Nanobody design against the penicillinase repressor

An arginine, long and positively charged, projects from a helix of the bacterial penicillinase repressor, near a loop bearing proline, valine and leucine. This patch is the site for a 121-residue nanobody.

Target sequence: MKRPPLANAELAVMELLWDEDQMTARQIREQLYPNTTKAQHGTVQRLLQRLEDKGYVVRDTSQPVLFFSAAVSRRAYAGSQLEALAAKLTGGSLAPLITHFVEQKKISHEDIEQLRAILDDHREEGGQS

Starting nanobody: QVQLVESGGGSVQAGGSLRLSCAASGVTSGIYYMGWFRQAPGKQREFVAAIDTDDDSTYYADSVKGRFTITRDNAKNTMYLQMDSLKPEDTAVYYCNAFRFINRRSYIVYWGQGTQVTVSS

Backbone model:
Amino acid sequence: MKRPPLANAELAVMELLWDEDQMTARQIREQLYPNTTKAQHGTVQRLLQRLEDKGYVVRDTSQPVLFFSAAVSRRAYAGSQLEALAAKLTGGSLAPLITHFVEQKKISHEDIEQLRAILDDHREEGGQS
Amino acid sequence: QVQLVESGGGSVQAGGSLRLSCAASGVTSGIYYMGWFRQAPGKQREFVAAIDTDDDSTYYADSVKGRFTITRDNAKNTMYLQMDSLKPEDTAVYYCNAFRFINRRSYIVYWGQGTQVTVSS
């Protein structure tokens, strides 16, 4: 994926949209800035515009009210961030990053077993013809 | 209930201007958004513009951005659509709407009767 990275405020909007199917700009403002009945002009609107420009958010103009939703799933975004880190720091390989977590014991046995199962399934899919 | 009455429609030559009004009456407290949709003959109703009743943030369809301006007068419960640089493609019945949430995911929409805008070349 070639989308620009998210600033902290932009990620906060995406976290809401990943948790909700769709939201209006006012609903987003009320969640991000509670106890503010009159937000500064355009703060959330500007964040949403930037997210649309970056390809992370779409607006639905088919409904009587303007709803926004995530165009990129939480999983897809997380994967793209791992790819970017690998490209910058390990020559595009995820193995050194995963090795770090295993060696530092920062990955649970349950997660190790789940990862092992996933890798085994992928090897079988890719190995036969 | 909420009643919406549009006015200001009519005929104009291409390049001209019109200003639509939408007056809201009845139980208007709690309306979250007001907006304009339009429908040309044989086409689906399409979004034109909307305004948030809390902070007056505005939203436009790409086809009208830079040419149309939506505004609101809180004291009169009236919304306006200033339409400049009109094109024959803008010919349609224009509907105003008002929108109220019942809860986080359920809402009521009120629609006006519509006003005809005709742009001749």
């Amino acid at each position: 994926m070639k989308r620009p990275p998210l600033a902290n405020a932009e990620l906060a909007v995406m976290e809401l949209l990943w948790d909700e199917d769709q939201m209006t700009a006012r609903q987003i403002r009320e969640q991000l800035y509670p106890n503010t009945t009159k937000a500064q002009h355009g703060t959330v609107q500007r964040l949403l515009q930037r997210l649309e420009d970056k390809g992370y958010v779409v607006r639905d103009t088919s409904q009587p009210v303007l709803f926004f939703s995530a165009a990129v799933s939480r999983r897809a975004y997380a994967g793209s961030q791992l790819e970017a880190l690998a490209a910058k720091l390990t020559g595009g390989s995820l193995a050194p990053l995963i090795t770090h977590f295993v060696e530092q014991k920062k990955i649970s046995h349950e997660d190790i077993e789940q990862l092992r199962a996933i890798l085994d399934d992928h090897r079988e899919e890719g190995g036969q013809s | 209930q909420v009643q919406l009455v549009e006015s200001g429609g009519g005929s104009v030559q291409a390049g001209g201007s019109l200003r639509l009004s939408c007056a809201a009456s009845g139980v208007t407290s709690g309306i979250y958004y007001m907006g304009w949709f339009r429908q040309a003959p044989g086409k689906q109703r399409e979004f034109v513009a909307a305004i948030d009743t809390d902070d007056d943030s505005t939203y436009y369809a790409d086809s009208v951005k830079g040419r149309f301006t939506i505004t609101r007068d809180n004291a009169k419960n009236t919304m306006y659509l200033q339409m400049d640089s009109l094109k024959p493609e803008d010919t349609a019945v224009y509907y105003c709407n008002a929108f109220r949430f019942i809860n986080r995911r359920s809402y009521i929409v009120y629609w006006g009767q519509g006003t005809q805008v005709t742009v001749s070349s």

All structures and binding effects here come from computer modelling, not from measurement. Numbering is sequential along each chain, with no antibody scheme. Each candidate mutates the template, meaning the best nanobody so far, and replaces it only if predicted to be better.

Candidate 1. What is the predicted effect of Asn97→Val on binding? Result: Negative. In CDR3, Asn97 hydrogen-bonds to the backbone of target Pro64. Valine's side chain cannot make that bond, which may be why the variant has no reliable modelled position.

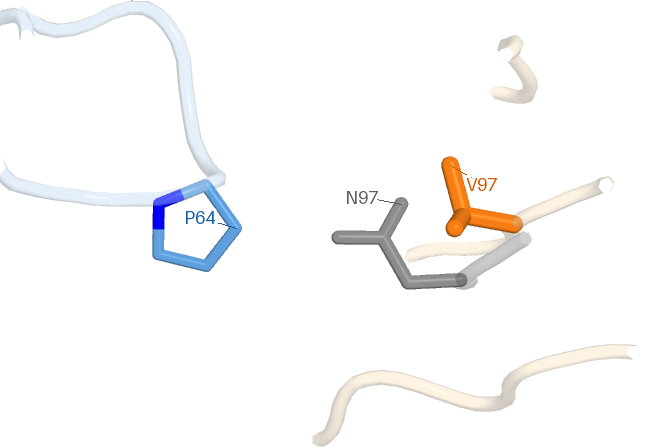
Asn97→Val beside target Pro64, with the old side chain gray, the new one orange and target residues blue. The close-ups each come from a single predicted structure, whose polar contacts are dashed; the text follows the consensus of the predictions, so the two can differ.

Candidate 2. Do Thr28→Ile and Asp52→Trp help or hurt predicted binding? Result: They hurt badly. Thr28 in CDR1 has no steady contact, while Asp52 in CDR2 forms salt bridges with target Arg26 and Arg29. Tryptophan gives up that charge, but the complex is too uncertain to blame either mutation.

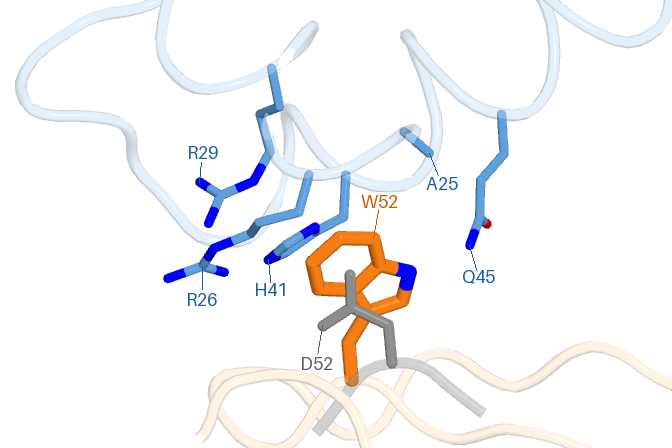
Asp52→Trp with target Ala25, Arg26, Arg29, His41 and Gln45.

Candidate 3. Is the variant with Thr53→Tyr and Tyr59→Met predicted to bind worse than the template? Result: Yes, far worse. In the template's CDR2, Thr53 hydrogen-bonds to target Arg26, and Tyr59 lies against target Ala25, Gln45, Leu66 and Phe68. No dependable pose emerges. Flexible methionine may replace a flat ring poorly, or tyrosine may crowd position 53.

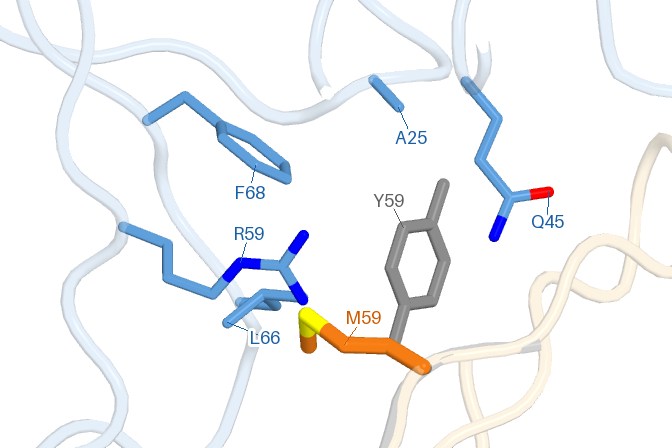
Tyr59→Met, overlaid on the template's pose, near target Ala25, Gln45, Leu66 and Phe68.

Candidate 4. How would predicted binding shift with Tyr59→Arg and Asn97→Ile? Result: It would likely weaken sharply. The variant cannot be placed with confidence. Arginine brings charge to a largely nonpolar patch, and isoleucine, like valine, cannot hydrogen-bond to target Pro64. Either could contribute.

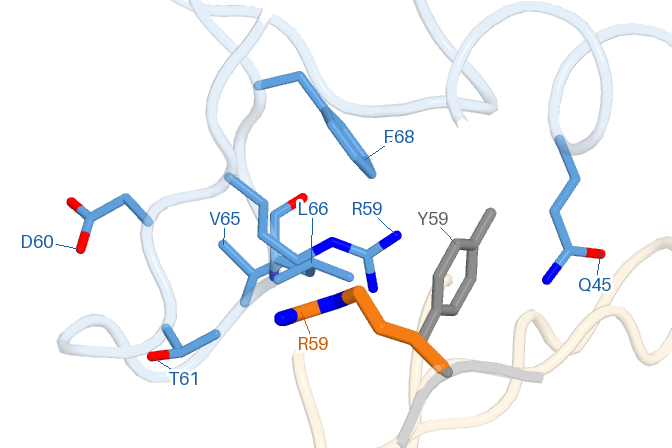
Tyr59→Arg, overlaid on the template's pose, near target Gln45, Arg59, Leu66 and Phe68.

Candidate 5. What would you expect Tyr32→Asp and Tyr59→Phe to do to binding strength, if anything? Result: Probably strengthen it. Asp32 in CDR1 keeps tyrosine's packing and backbone hydrogen bond with target Arg26 and adds a salt bridge, while Phe59 keeps the ring's contacts without the hydroxyl. Binder Thr53 loses its bond to Arg26. The new charge pairing is a plausible reason, though neither mutation is tried alone. Both enter the template.

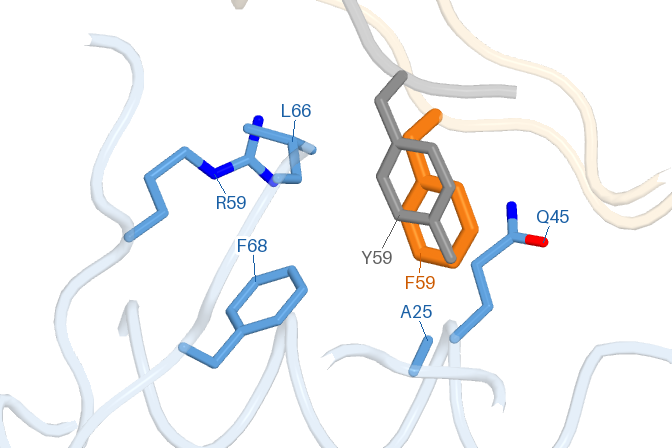
Tyr59→Phe with target Ala25, Gln45, Arg59, Leu66 and Phe68.

Candidate 6. What would you expect if Asp52→Trp alone were applied to this template? Result: Expect much weaker binding. Asp52 here rests against target Arg26 and forms a salt bridge with it. With tryptophan there is no convincing pose, suggesting that in these surroundings the ring cannot make up for the lost charge.

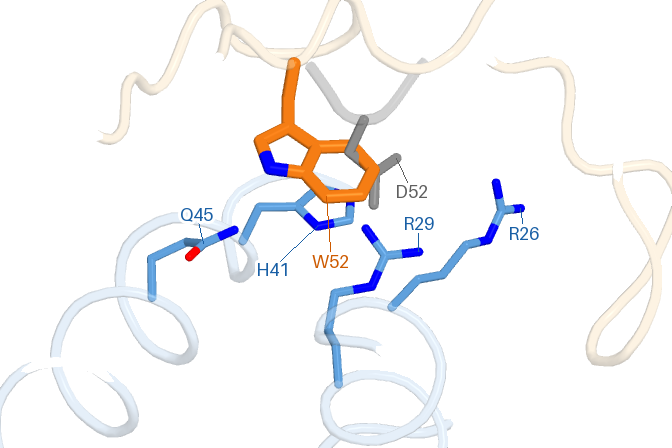
Asp52→Trp with target Arg26, Arg29, His41 and Gln45.

Candidate 7. What is the predicted effect of Asp52→Trp with Thr58→Gln? Result: Strongly negative. Thr58 in CDR2 hydrogen-bonds to target Gln45 through its backbone, which glutamine could in principle also do. The pose is again unreliable, and since Trp52 alone has that effect on this template, little is learned about Gln58.

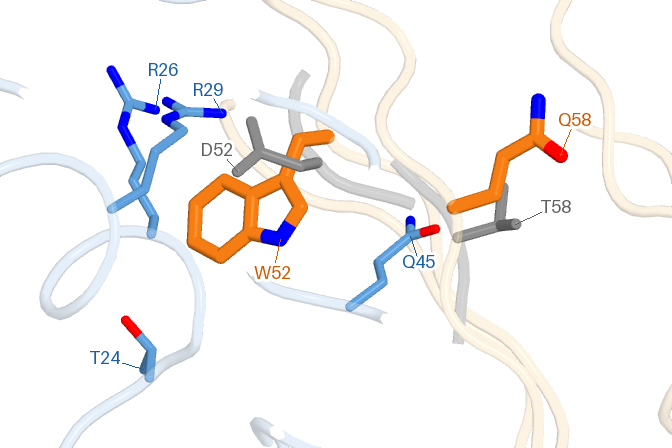
Asp52→Trp and Thr58→Gln with target Thr24, Arg26, Arg29 and Gln45.

Candidate 8. Do Asp56→Gly and Phe99→Leu help or hurt predicted binding? Result: They help. Asp56 in CDR2 has no steady contact, and glycine only grazes target His41. In CDR3, Phe99 touches target Val65, whereas Leu99 reaches Pro64 too. Binder Phe37 gains contact with target Ser62 and Gln63, and binder Asp54 with target Lys38, while binder Tyr33 largely lets go of target Thr24 and Arg26. Glycine may relax its loop, or leucine may fit more snugly. Both are carried forward.

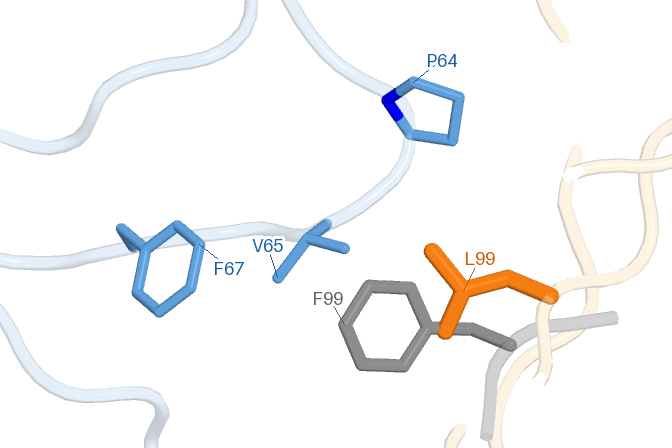
Phe99→Leu with target Pro64, Val65 and Phe67.

Candidate 9. Is the variant with Asp32→Lys and Tyr33→Gly predicted to bind worse than the template? Result: Yes, much worse. Lysine puts a positive charge where Asp32 pairs with target Arg26, and glycine removes a CDR1 ring that only brushes target Thr24 and Arg26. Repulsion or a looser loop could explain why no trustworthy pose appears.

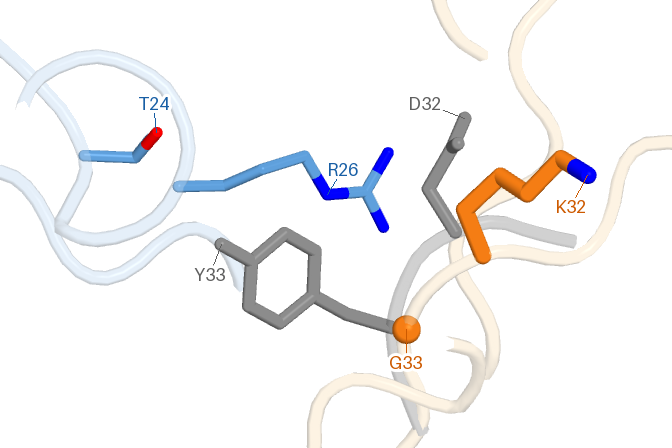
Asp32→Lys and Tyr33→Gly, overlaid on the template's pose, near target Thr24 and Arg26.

Candidate 10. How would predicted binding shift with Asp32→Tyr and Tyr107→Val? Result: It would likely weaken greatly. Restoring Tyr32 removes a salt bridge to target Arg26, and valine shortens the CDR3 side chain that leans on target Val65. The docking becomes uncertain, and the two effects cannot be separated.

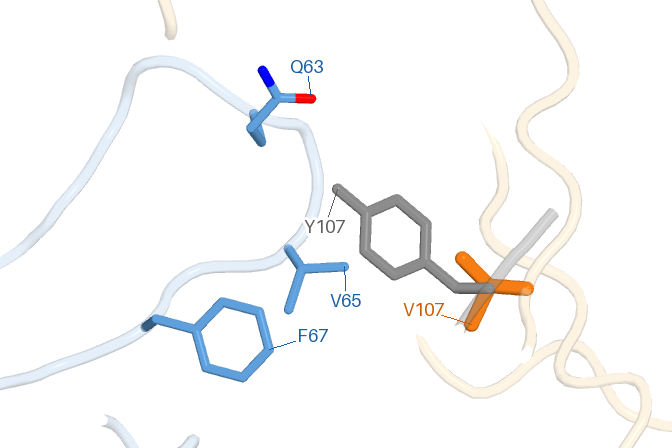
Tyr107→Val, overlaid on the template's pose, near target Gln63, Val65 and Phe67.

Candidate 11. What would you expect Asp52→Arg and Tyr107→Trp to do to binding strength? Result: Probably weaken it severely. Arginine replaces a salt-bridge partner of target Arg26 with a like charge, and tryptophan adds bulk beside target Val65. Repulsion and crowding are both possible, but there is no credible pose to check.

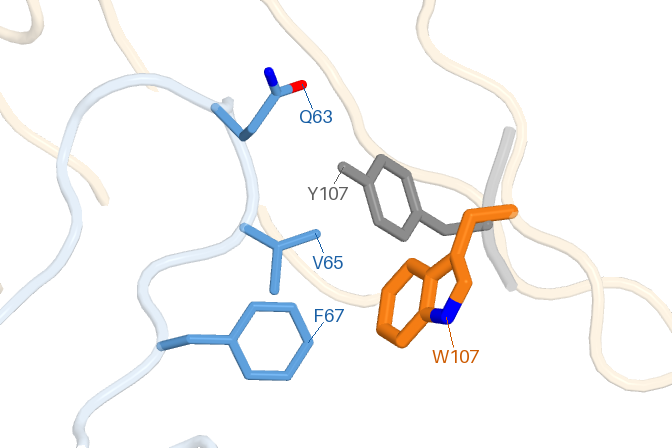
Tyr107→Trp, overlaid on the template's pose, near target Gln63, Val65 and Phe67.

Candidate 12. What would you expect if Asp52→Trp were applied to the current template? Result: Expect stronger binding, probably. The salt bridge to target Arg26 gives way to a broad ring lying against target Thr24, Arg26 and Val65. Binder Tyr33 now touches Val65 and hydrogen-bonds to the backbone of target Leu66, and binder Phe59 gains target Gln45. Binder Asp32 loses its backbone bond to Arg26, and Phe37 leaves target Ser62 and Gln63. Only Gly56 and Leu99 distinguish this from candidate 6, so one or both apparently let the ring fit. Trp52 joins the template.

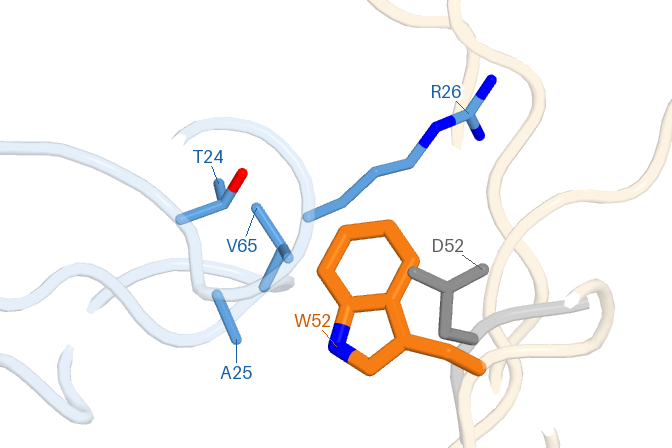
Asp52→Trp with target Thr24, Ala25, Arg26 and Val65.

Candidate 13. What is the predicted effect of Trp52→Asp with Ser57→Asp? Result: Negative. Asp52 regains its salt bridge to target Arg26, but the ring's packing goes, as do binder Tyr33's contacts with target Val65 and Leu66. In CDR2, Asp57 trades serine's contact with target Gln45 for a hydrogen bond to the backbone of target Gly42. These polar gains apparently do not repay the lost packing.

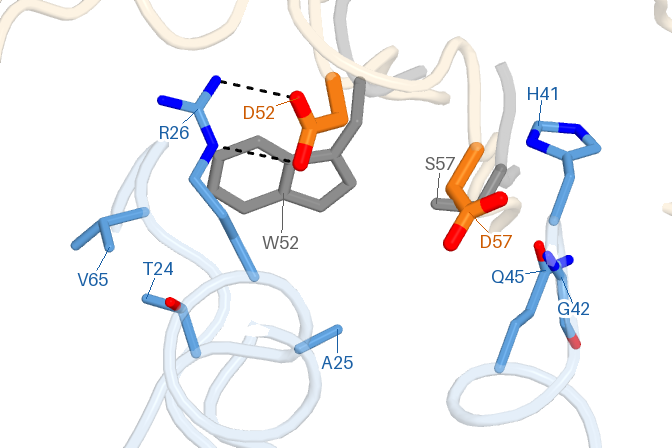
Trp52→Asp and Ser57→Asp with target Thr24, Arg26, Gly42, Gln45 and Val65.

Candidate 14. Does Arg104→Gln help or hurt predicted binding? Result: Neither. Arg104 in CDR3 makes a salt bridge to target Glu20 and a backbone hydrogen bond to target Gln27, whereas glutamine merely skims Gln27. Those bonds seem to add little, perhaps because water competes for them. The template keeps arginine.

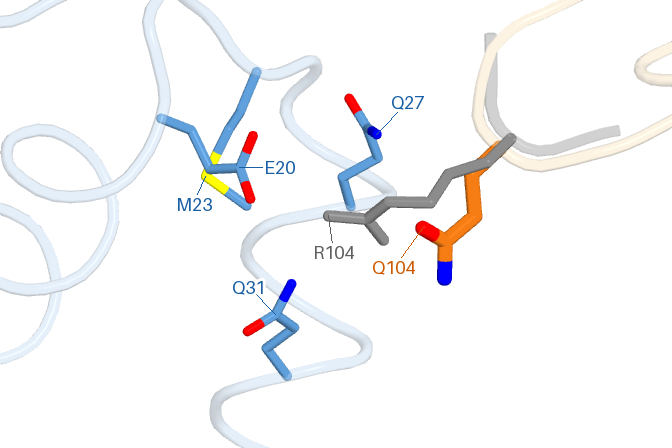
Arg104→Gln with target Glu20, Met23, Gln27 and Gln31.

Candidate 15. Is the variant with Trp52→Asp and Phe59→Tyr predicted to bind worse than the template? Result: Yes, worse. Position 52 again swaps broad packing for a salt bridge to target Arg26. Tyr59 keeps target Ala25 and Leu66 but loses Gln45, Leu48 and Phe68. Binder Tyr33 also releases target Val65 and Leu66, and binder Asp55 its backbone bond to target His41. Losing tryptophan could suffice, so the hydroxyl's share is unclear.

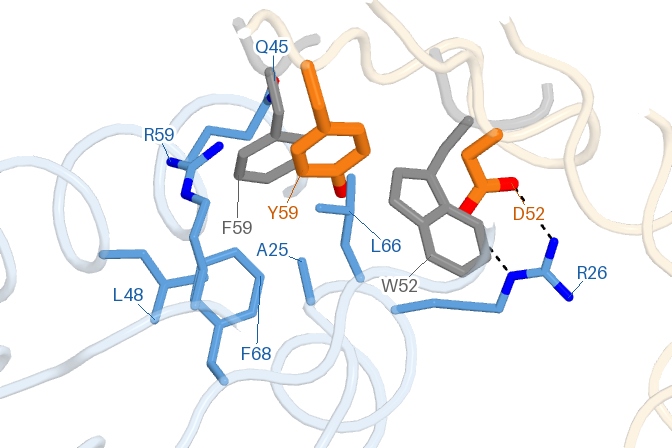
Phe59→Tyr and Trp52→Asp with target Ala25, Arg26, Gln45, Leu48, Leu66 and Phe68.

Candidate 16. How would predicted binding shift with Asp55→Leu and Leu99→Phe? Result: It would likely weaken a great deal. Leucine cannot keep the salt bridge from CDR2's Asp55 to target Arg29, and phenylalanine restores bulk beside target Pro64 and Val65, where it might crowd binder Trp52. With no settled pose, either remains a possible cause.

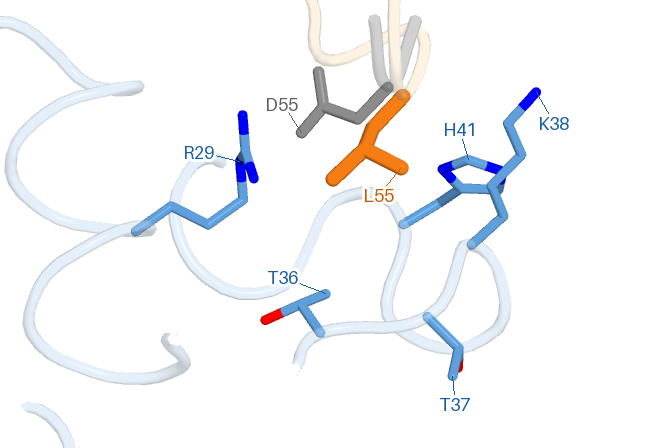
Asp55→Leu with target Arg29, Thr36, Thr37, Lys38 and His41.

The best design overall is candidate 12, carrying Tyr32→Asp, Asp52→Trp, Asp56→Gly, Tyr59→Phe and Phe99→Leu. It is predicted to bind far better than the start, with moderate confidence in the modelled interface.

Final nanobody: QVQLVESGGGSVQAGGSLRLSCAASGVTSGIDYMGWFRQAPGKQREFVAAIWTDDGSTFYADSVKGRFTITRDNAKNTMYLQMDSLKPEDTAVYYCNALRFINRRSYIVYWGQGTQVTVSS

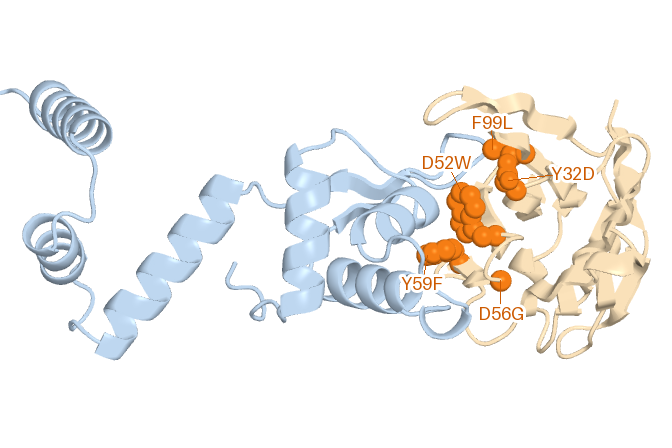
The final complex, with the target pale blue, the binder pale orange and side chains that differ from the start as orange spheres.

What does this target want from a binder? The predictions favor acidic side chains facing its arginines: binder Asp32 for Arg26, and Asp54 and Asp55 for Arg29. They favor tryptophan at binder position 52, spanning target Thr24, Arg26 and Val65, but only in the background containing Gly56 and Leu99. Phenylalanine at binder position 59 suits the patch around target Leu48, Leu66 and Phe68.

Around target Pro64 and Val65, the favored design supplies nonpolar and aromatic cover from binder Tyr33, Phe37, Leu99, Phe101, Tyr107, Val109 and Trp111, with Asn97 bonding to the proline's backbone. Binder Arg104 appears replaceable by glutamine.

The predictions discourage swapping Asn97 for a nonpolar residue. More tentatively, since these mutations come in pairs, they discourage positive charge facing target Arg26, removing the acid at binder position 32 or 55, losing the ring at 59, and resizing Tyr107.